Nanobody substitutions against immunity protein 10 of an Undibacterium polymorphic toxin system

Target sequence: MIIQFSASEAAMDTEYETVTTGVTNGEEYLLFQRHEIHGDEDDTGVYIEYQDQCQAGENIVASVSLSRNLLTVILAAPLYQRKEISSFEICLNISDAQFTALRQGLEFTFWDRMDQLLIVE

Starting nanobody: EVQLVESGGGLVQPGGSLRLSCAASGSIRRIYITAWYRQAPGKGRELVAGILGERYINYADSVKGRFTISRDNAKNTLYLQMNSLRPEDTAVYYCAFMVKLRDSTPPTFYWGQGTLVTVSS

Predicted complex (target, then binder):
Amino acid sequence: MIIQFSASEAAMDTEYETVTTGVTNGEEYLLFQRHEIHGDEDDTGVYIEYQDQCQAGENIVASVSLSRNLLTVILAAPLYQRKEISSFEICLNISDAQFTALRQGLEFTFWDRMDQLLIVE
Amino acid sequence: EVQLVESGGGLVQPGGSLRLSCAASGSIRRIYITAWYRQAPGKGRELVAGILGERYINYADSVKGRFTISRDNAKNTLYLQMNSLRPEDTAVYYCAFMVKLRDSTPPTFYWGQGTLVTVSS
Repeated sequence: MIIQFSASEAAMDTEYETVTTGVTNGEEYLLFQRHEIHGDEDDTGVYIEYQDQCQAGENIVASVSLSRNLLTVILAAPLYQRKEISSFEICLNISDAQFTALRQGLEFTFWDRMDQLLIVE
Repeated sequence: EVQLVESGGGLVQPGGSLRLSCAASGSIRRIYITAWYRQAPGKGRELVAGILGERYINYADSVKGRFTISRDNAKNTLYLQMNSLRPEDTAVYYCAFMVKLRDSTPPTFYWGQGTLVTVSS
């Protein structure tokens, strides 16, 4: 199953030693998280969440493709719930500043697995 | 803005050593990631070694035990000591700094122009 929605906002947030990157239209959201590791904490990798903490997973993203107007996410393994979801196609109706924040947040999120991230432009 | 100046590449025989340097100019408020990536012809860009925050180091499996990443925070200079070089290490090596220049701006990836490392007999 492919989840499709249009996003009107995108953001990157750097609070609580976590970089959170997400897109939303106020009703639906998709977000990623990656820890800023300080000290001897283990890296848990890439976290993705759709709408609910129960619709989430760690290290389950196969690839992300980002262009100015489209975010595509393909899963390699299912979310904890809603296991029928295999991918996301999100139209981006966001400002240039929000697009820059989205791109930079994804670059941090995939910093050690950049082959999973394609920036089109 | 930040400018990255890479040096230390070149031609070397198998079993040899090289030391790459990447000096960052500009005022850096906070470092998120400093890393070396490489790209061989016809392949995607891959992480070689990176430092997340102050001390979390991640090495690609193919270079563990042979390469050592380090950073001089006083000089904002990133190093890669490459020992026991092999022909498969031949690539263009890129340094990257993901940094915040001011509290009010998002963290941003800055990339070097690349330095060629050729390992051949």

The site on the target spans helical residues such as Gln104, Glu107 and Phe108, strand residues such as Met12, and loops bearing Thr14, Glu36 to Gly39, Asp43 and Trp111 to Arg113. All structures and binding effects here are computed and would need confirming by experiment.

Each mutant is compared with the parent sequence, the best design up to that point. Numbering is sequential along each chain. Substituted residues belong to the binder, and the residues they touch belong to the target.

1. Is Asn58Lys neutral for binding? Asn58, in CDR2, rests on target Trp111 and hydrogen-bonds to Asp112. Prediction: no, it is highly beneficial, and the mutant becomes the parent sequence. Lysine forms salt bridges with Asp43 and Asp112, which probably outweigh repulsion from the target's nearby Arg34 and Arg113.

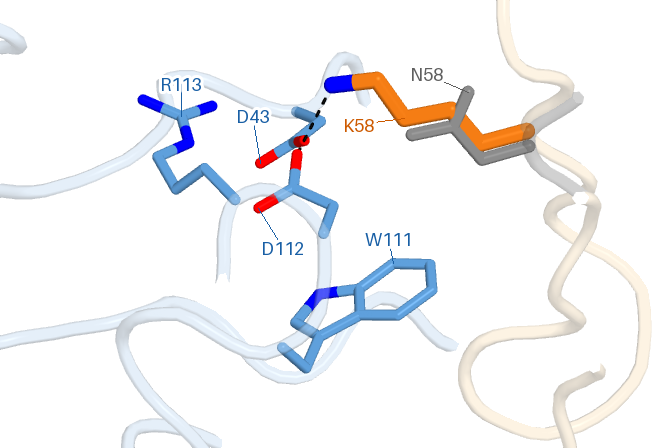
Asn58Lys near Asp43 and Asp112, with the old side chain gray, the new one orange and target residues blue. Only one of the repeated predictions is pictured each time, with dashes for its possible hydrogen bonds; the text follows the consensus of the predictions, so the two can differ.

2. Does Glu54Gly compromise binding? Glu54, in CDR2, has no lasting target contact. Prediction: yes, so it is dropped. Glycine makes none either, leaving the loss unexplained by contacts; extra loop flexibility is one possibility.

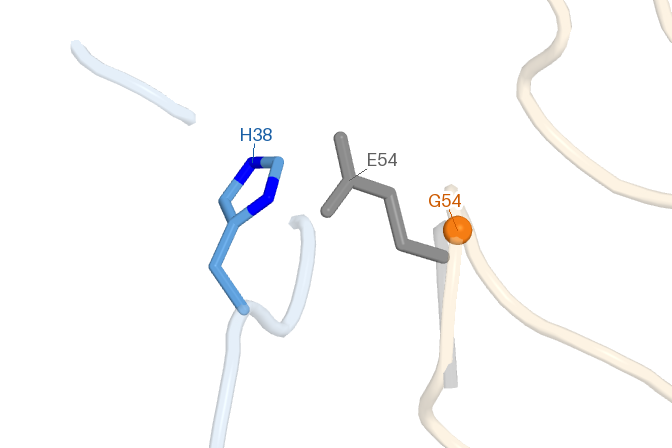
Glu54Gly with target His38.

3. Is Leu52Glu/Pro107Ile/Phe109Arg a weaker or stronger partner? Leu52, in CDR2, touches target Ile37, Phe108 and Trp111. In CDR3, Pro107 touches Met12, and Phe109 touches Glu107 and Met114. Prediction: stronger, and all three are carried forward. Glu52 hydrogen-bonds to the Ile37 backbone, Ile107 lies against Thr14 and Phe108, and Arg109 pairs with Glu107. Any of these could contribute.

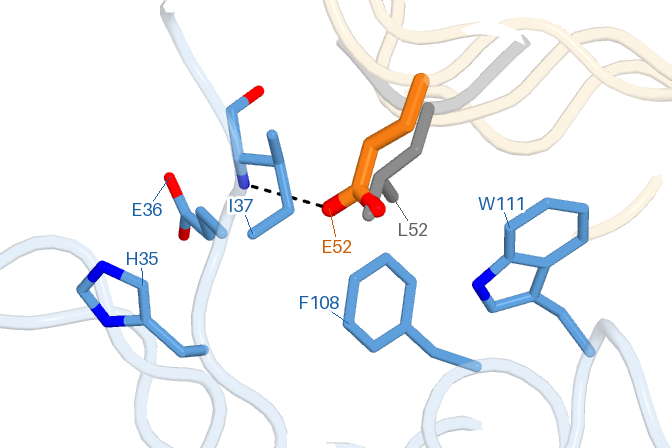
Leu52Glu with target Ile37, Phe108 and Trp111.

4. Is Glu52Leu/Met98Asp/Pro106Met neutral? Glu52 bonds to the Ile37 backbone; in CDR3, Met98 covers target Phe108 and Trp111, and Pro106 touches Gln104. Prediction: no, it is detrimental, and the parent sequence stays. Leu52 regains its aromatic neighbours and Met106 reaches Ala101, but Asp98 only grazes Phe108 and binder Arg109 loses its salt bridge. A charge beside aromatic rings may be costly, though that substitution is not isolated.

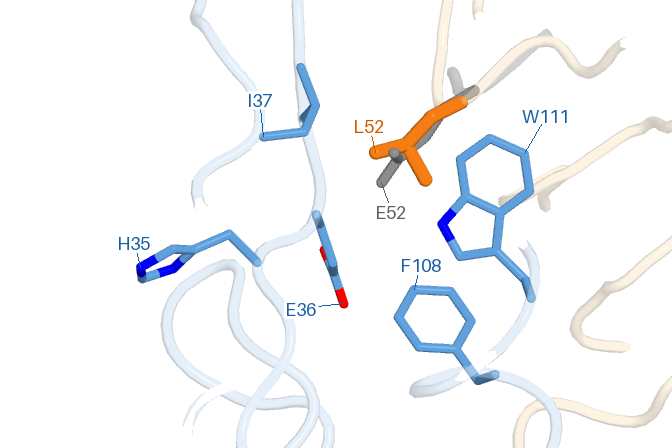
Glu52Leu with target Ile37, Phe108 and Trp111.

5. Does Arg30His/Tyr32His/Gly50Met compromise binding? In CDR1, Arg30 pairs with Glu36 and hydrogen-bonds to His38, while Tyr32 leans on Glu36 and Phe108. Gly50, in CDR2, brushes target Trp111. Prediction: yes, severely, and it is discarded. No reliable binding arrangement emerges, so the cause is uncertain.

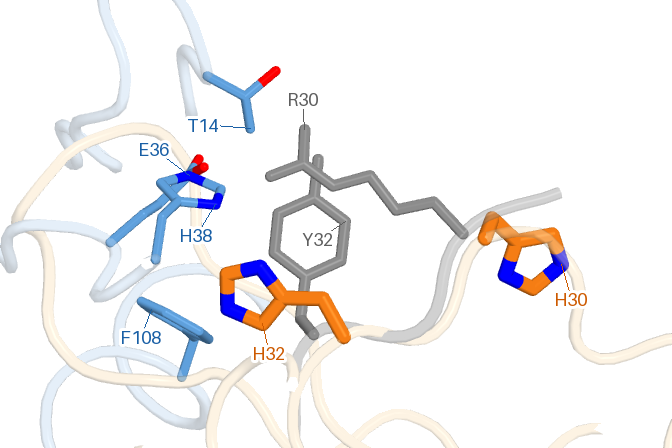
Arg30His and Tyr32His laid onto the earlier pose, near target Glu36, His38 and Phe108.

6. Is Pro106Asn a weaker or stronger partner? Pro106 rests against Gln104. Prediction: stronger, and it becomes the parent sequence. Asparagine touches Met12 and hydrogen-bonds to Gln104. That polar pairing, unavailable to proline's ring, likely explains the gain.

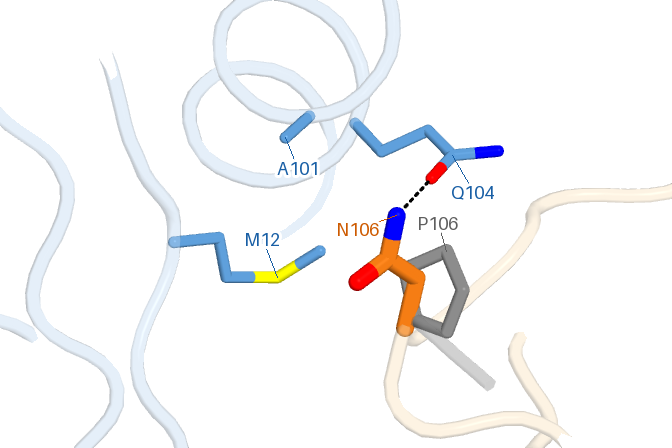
Pro106Asn with target Met12, Ala101 and Gln104.

7. Is Arg109Tyr neutral? Arg109 lies along Glu107 and forms a salt bridge with it. Prediction: no, it is very detrimental and is not kept. Tyrosine touches Gln104 and Glu107 but offers no positive charge, and binder Asn106 loses its hydrogen bond. The ring may also unsettle the loop.

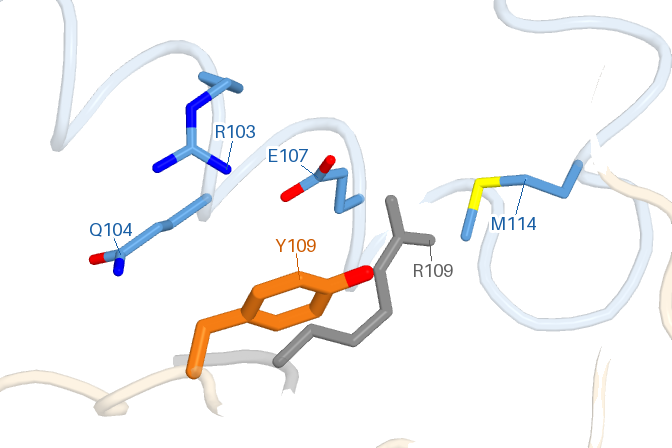
Arg109Tyr with target Gln104 and Glu107.

8. Does Tyr32Gly compromise binding? Tyr32 sits against Glu36 and Phe108. Prediction: yes, badly, so tyrosine stays. Glycine keeps no steady contact, and binder Glu52 and Lys100 lose their hydrogen bonds to the target. The ring probably both fills space and steadies neighbouring contacts.

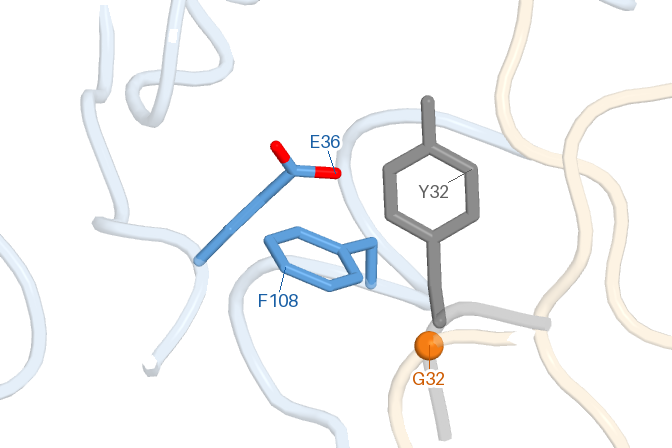
Tyr32Gly with target Glu36 and Phe108.

9. Is Ile107Tyr a weaker or stronger partner? Ile107 nestles among Met12, Thr14 and Phe108. Prediction: much weaker, and it is dropped. Tyrosine reaches Val19 and hydrogen-bonds to Glu36, but binder Arg30 and Lys100 lose their hydrogen bonds to His38 and Thr14. The larger side chain seems to gain contacts at its neighbours' expense.

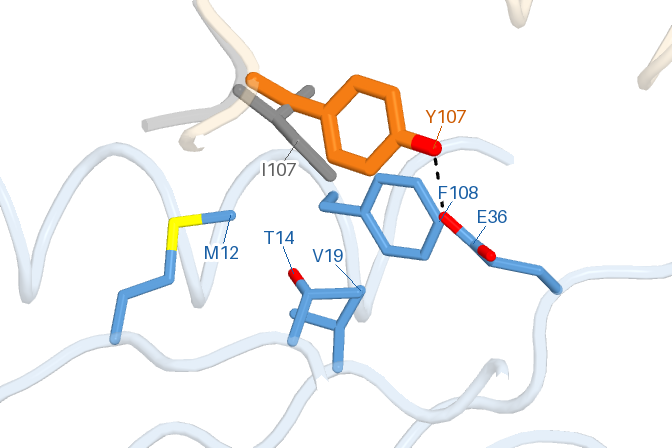
Ile107Tyr among target Met12, Thr14, Val19, Glu36 and Phe108.

10. Is Arg55Asn neutral? Arg55, in CDR2, only skims Gly39. Prediction: yes, roughly neutral, and the parent sequence is retained. Asparagine skims Gly39 too, suggesting that this edge position contributes little.

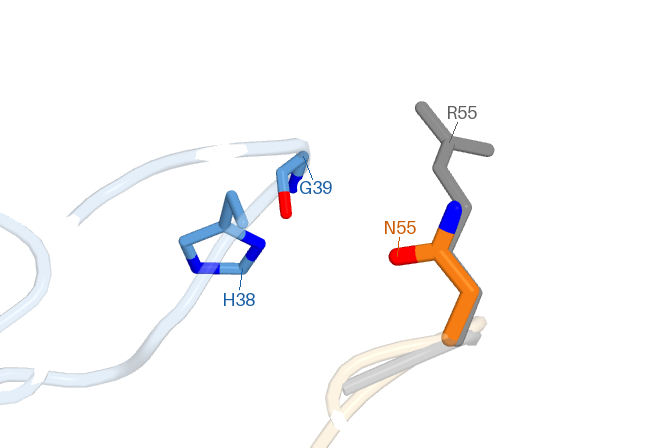
Arg55Asn with target His38 and Gly39.

11. Does Gly50Asn/Arg55Thr/Ile107Pro compromise binding? Gly50 and Arg55 lightly touch target Trp111 and Gly39 respectively, while Ile107 contacts Met12, Thr14 and Phe108. Prediction: yes, greatly, and it is set aside. The complex cannot be modelled with confidence. As in mutant 5, Gly50 gains a side chain that may not fit, but the accompanying substitutions could be responsible.

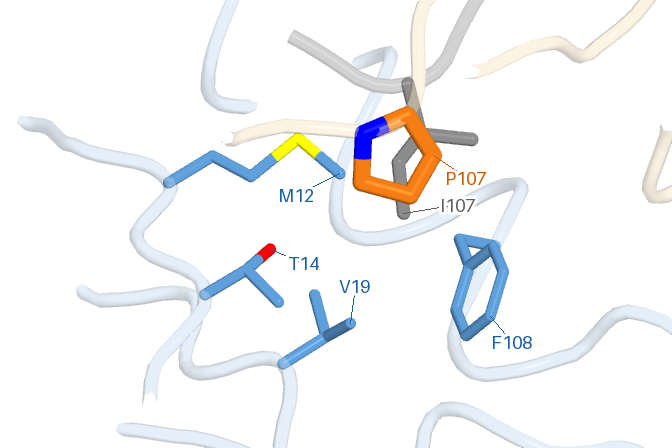
Ile107Pro with target Met12, Thr14, Val19 and Phe108.

12. Is Ile33Arg a weaker or stronger partner? Ile33, in CDR1, lies on target Phe108 and Trp111. Prediction: far weaker, so isoleucine stays. The binder shifts, arginine finds no stable contact, and binder Arg30 and Glu52 lose their hydrogen bonds. A long, charged side chain apparently suits this aromatic patch poorly.

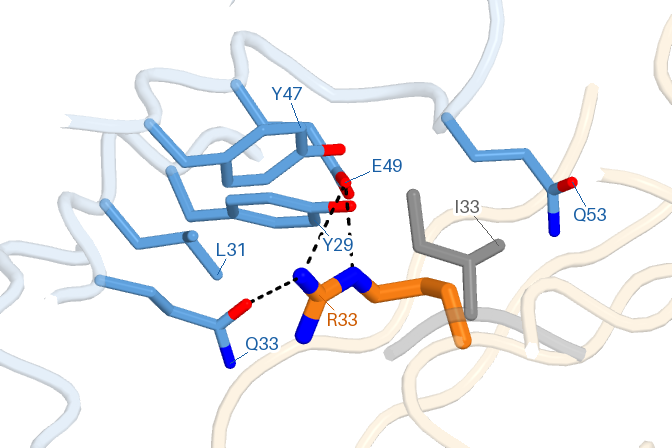
Ile33Arg, with the old binder laid onto the new pose, and target Tyr29, Leu31, Gln33, Tyr47, Glu49 and Gln53.

13. Is Arg109Lys neutral? Arg109 is the salt-bridge partner of Glu107. Prediction: no, it is detrimental, and arginine remains. Lysine keeps both the packing and the salt bridge, so the contacts offer no explanation. Arginine's broad, flat charged group may simply fit better.

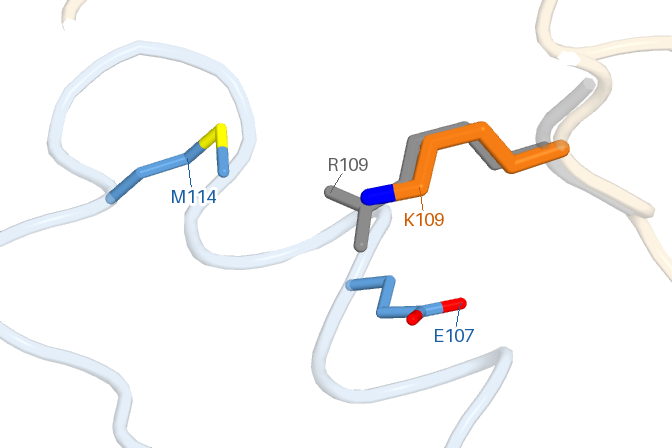
Arg109Lys with target Glu107 and Met114.

14. Does Arg55Ile/Lys58Thr/Asn106Phe compromise binding? Arg55 grazes Gly39, Lys58 pairs with Asp43 and Asp112, and Asn106 touches Met12 and bonds to Gln104. Prediction: yes, heavily, and it is discarded. Ile55 rests on Gly39 and Phe106 on Met12 and Ala101, while Thr58 just brushes target Trp111. The salt bridges and hydrogen bond vanish, and binder Glu52 sits near the like-charged Asp43. Mutants 1 and 6 suggest that these lost polar contacts matter.

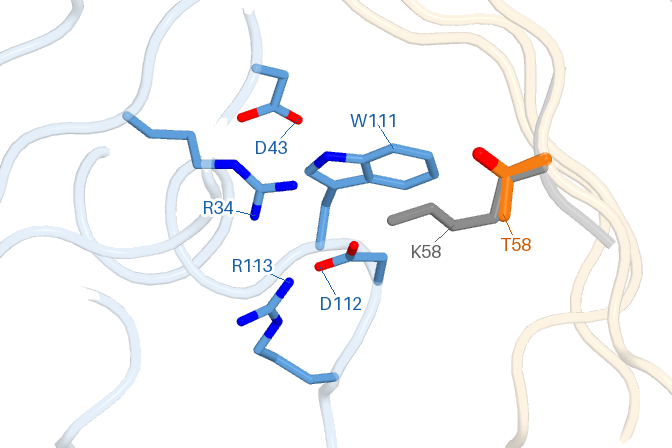
Lys58Thr with target Asp43, Trp111 and Asp112.

15. Is Arg30Lys/Glu52Asp/Ile107Pro a weaker or stronger partner? Arg30 engages Glu36 and His38, Glu52 bonds to the Ile37 backbone, and Ile107 touches Met12, Thr14 and Phe108. Prediction: much weaker, and it is not adopted. Lys30 keeps Glu36 but loses His38, Asp52 trades Ile37 for target Trp111, and Pro107 misses Phe108. Each shorter replacement gives something up, and their shares cannot be separated.

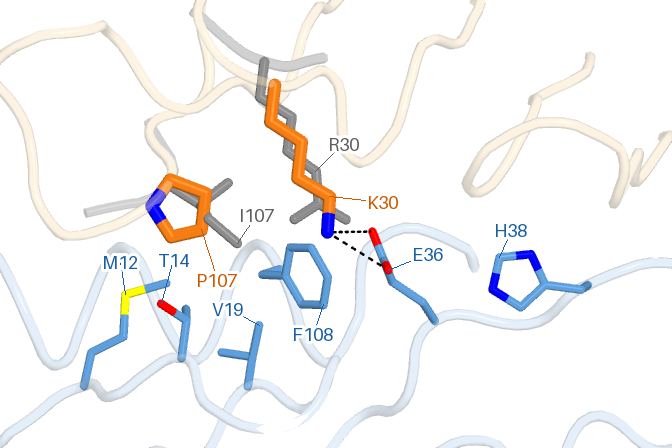
Ile107Pro and Arg30Lys with target Met12, Thr14, Glu36, His38 and Phe108.

16. Is Ile33Val/Tyr56Asp/Thr108Ile neutral? Ile33 covers target Phe108 and Trp111, Tyr56 in CDR2 touches Ile37 and Asp43, and Thr108 in CDR3 hydrogen-bonds to Gln104. Prediction: no, it is highly detrimental and is dropped. With no dependable pose, reasons are speculative: Asp56 could repel Asp43, and isoleucine lacks threonine's hydroxyl.

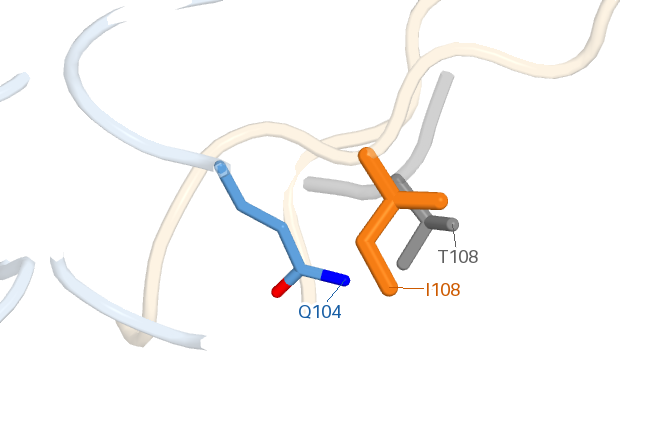
Thr108Ile laid onto the earlier pose, beside target Gln104.

17. Does Arg109Ala compromise binding? Arg109 packs and pairs with Glu107. Prediction: yes, and the parent sequence stands. Alanine scarcely reaches Gln104 and Glu107, the salt bridge is gone, and binder Tyr56 loses its contacts. Since tyrosine fares worse still and lysine also falls short, shape probably matters here alongside charge.

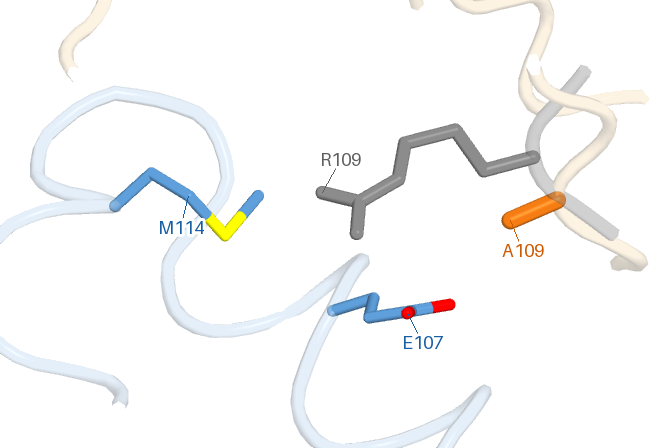
Arg109Ala with target Glu107 and Met114.

18. Is Ile107His a weaker or stronger partner? Ile107 fits against Met12, Thr14 and Phe108. Prediction: far weaker, so isoleucine is kept. No trustworthy complex emerges. Together with tyrosine's result, this suggests that a polar ring suits this largely nonpolar spot poorly.

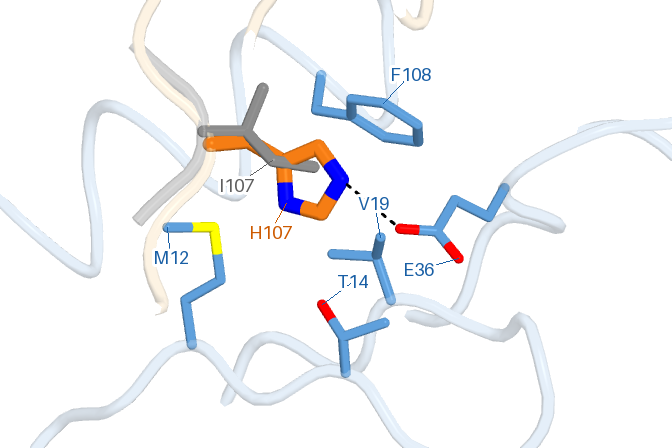
Ile107His among target Met12, Thr14, Val19, Glu36 and Phe108.

The best design overall is mutant 6, which carries Leu52Glu/Asn58Lys/Pro106Asn/Pro107Ile/Phe109Arg. It has a confidently modelled interface and is predicted to bind far better than the starting nanobody.

Final sequence: EVQLVESGGGLVQPGGSLRLSCAASGSIRRIYITAWYRQAPGKGRELVAGIEGERYIKYADSVKGRFTISRDNAKNTLYLQMNSLRPEDTAVYYCAFMVKLRDSTNITRYWGQGTLVTVSS

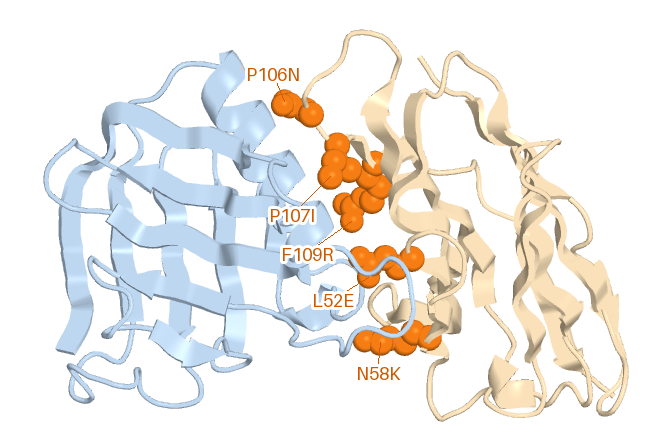
The final complex, with the target pale blue, the binder pale orange and side chains that differ from the start as orange spheres.

The predictions favor nonpolar cover for the target's Phe108 and Trp111, supplied by binder Tyr32, Ile33 and Met98, and a branched aliphatic side chain, binder Ile107, against Met12, Thr14 and Phe108. In the model, framework residues Tyr37, Arg45, Leu47 and Trp111 of the binder add contacts along the target's Trp111, Asp112 and Met114.

Around this core, they favor positive charges facing the target's acids: Lys58 for Asp43 and Asp112, and arginine specifically at 109 for Glu107. Binder Asn106 supplies a hydrogen bond to Gln104. Binder Arg30, facing Glu36 and His38, and Glu52, facing the Ile37 backbone, also look useful, though neither is tested alone.

The predictions disfavor charge at binder position 33, glycine at 32 or 54, and polar rings at 107 or 109. Replacing binder Gly50 or placing an acid at 56 or 98 is suspect, on evidence from combined substitutions only. Binder position 55 appears to tolerate at least asparagine.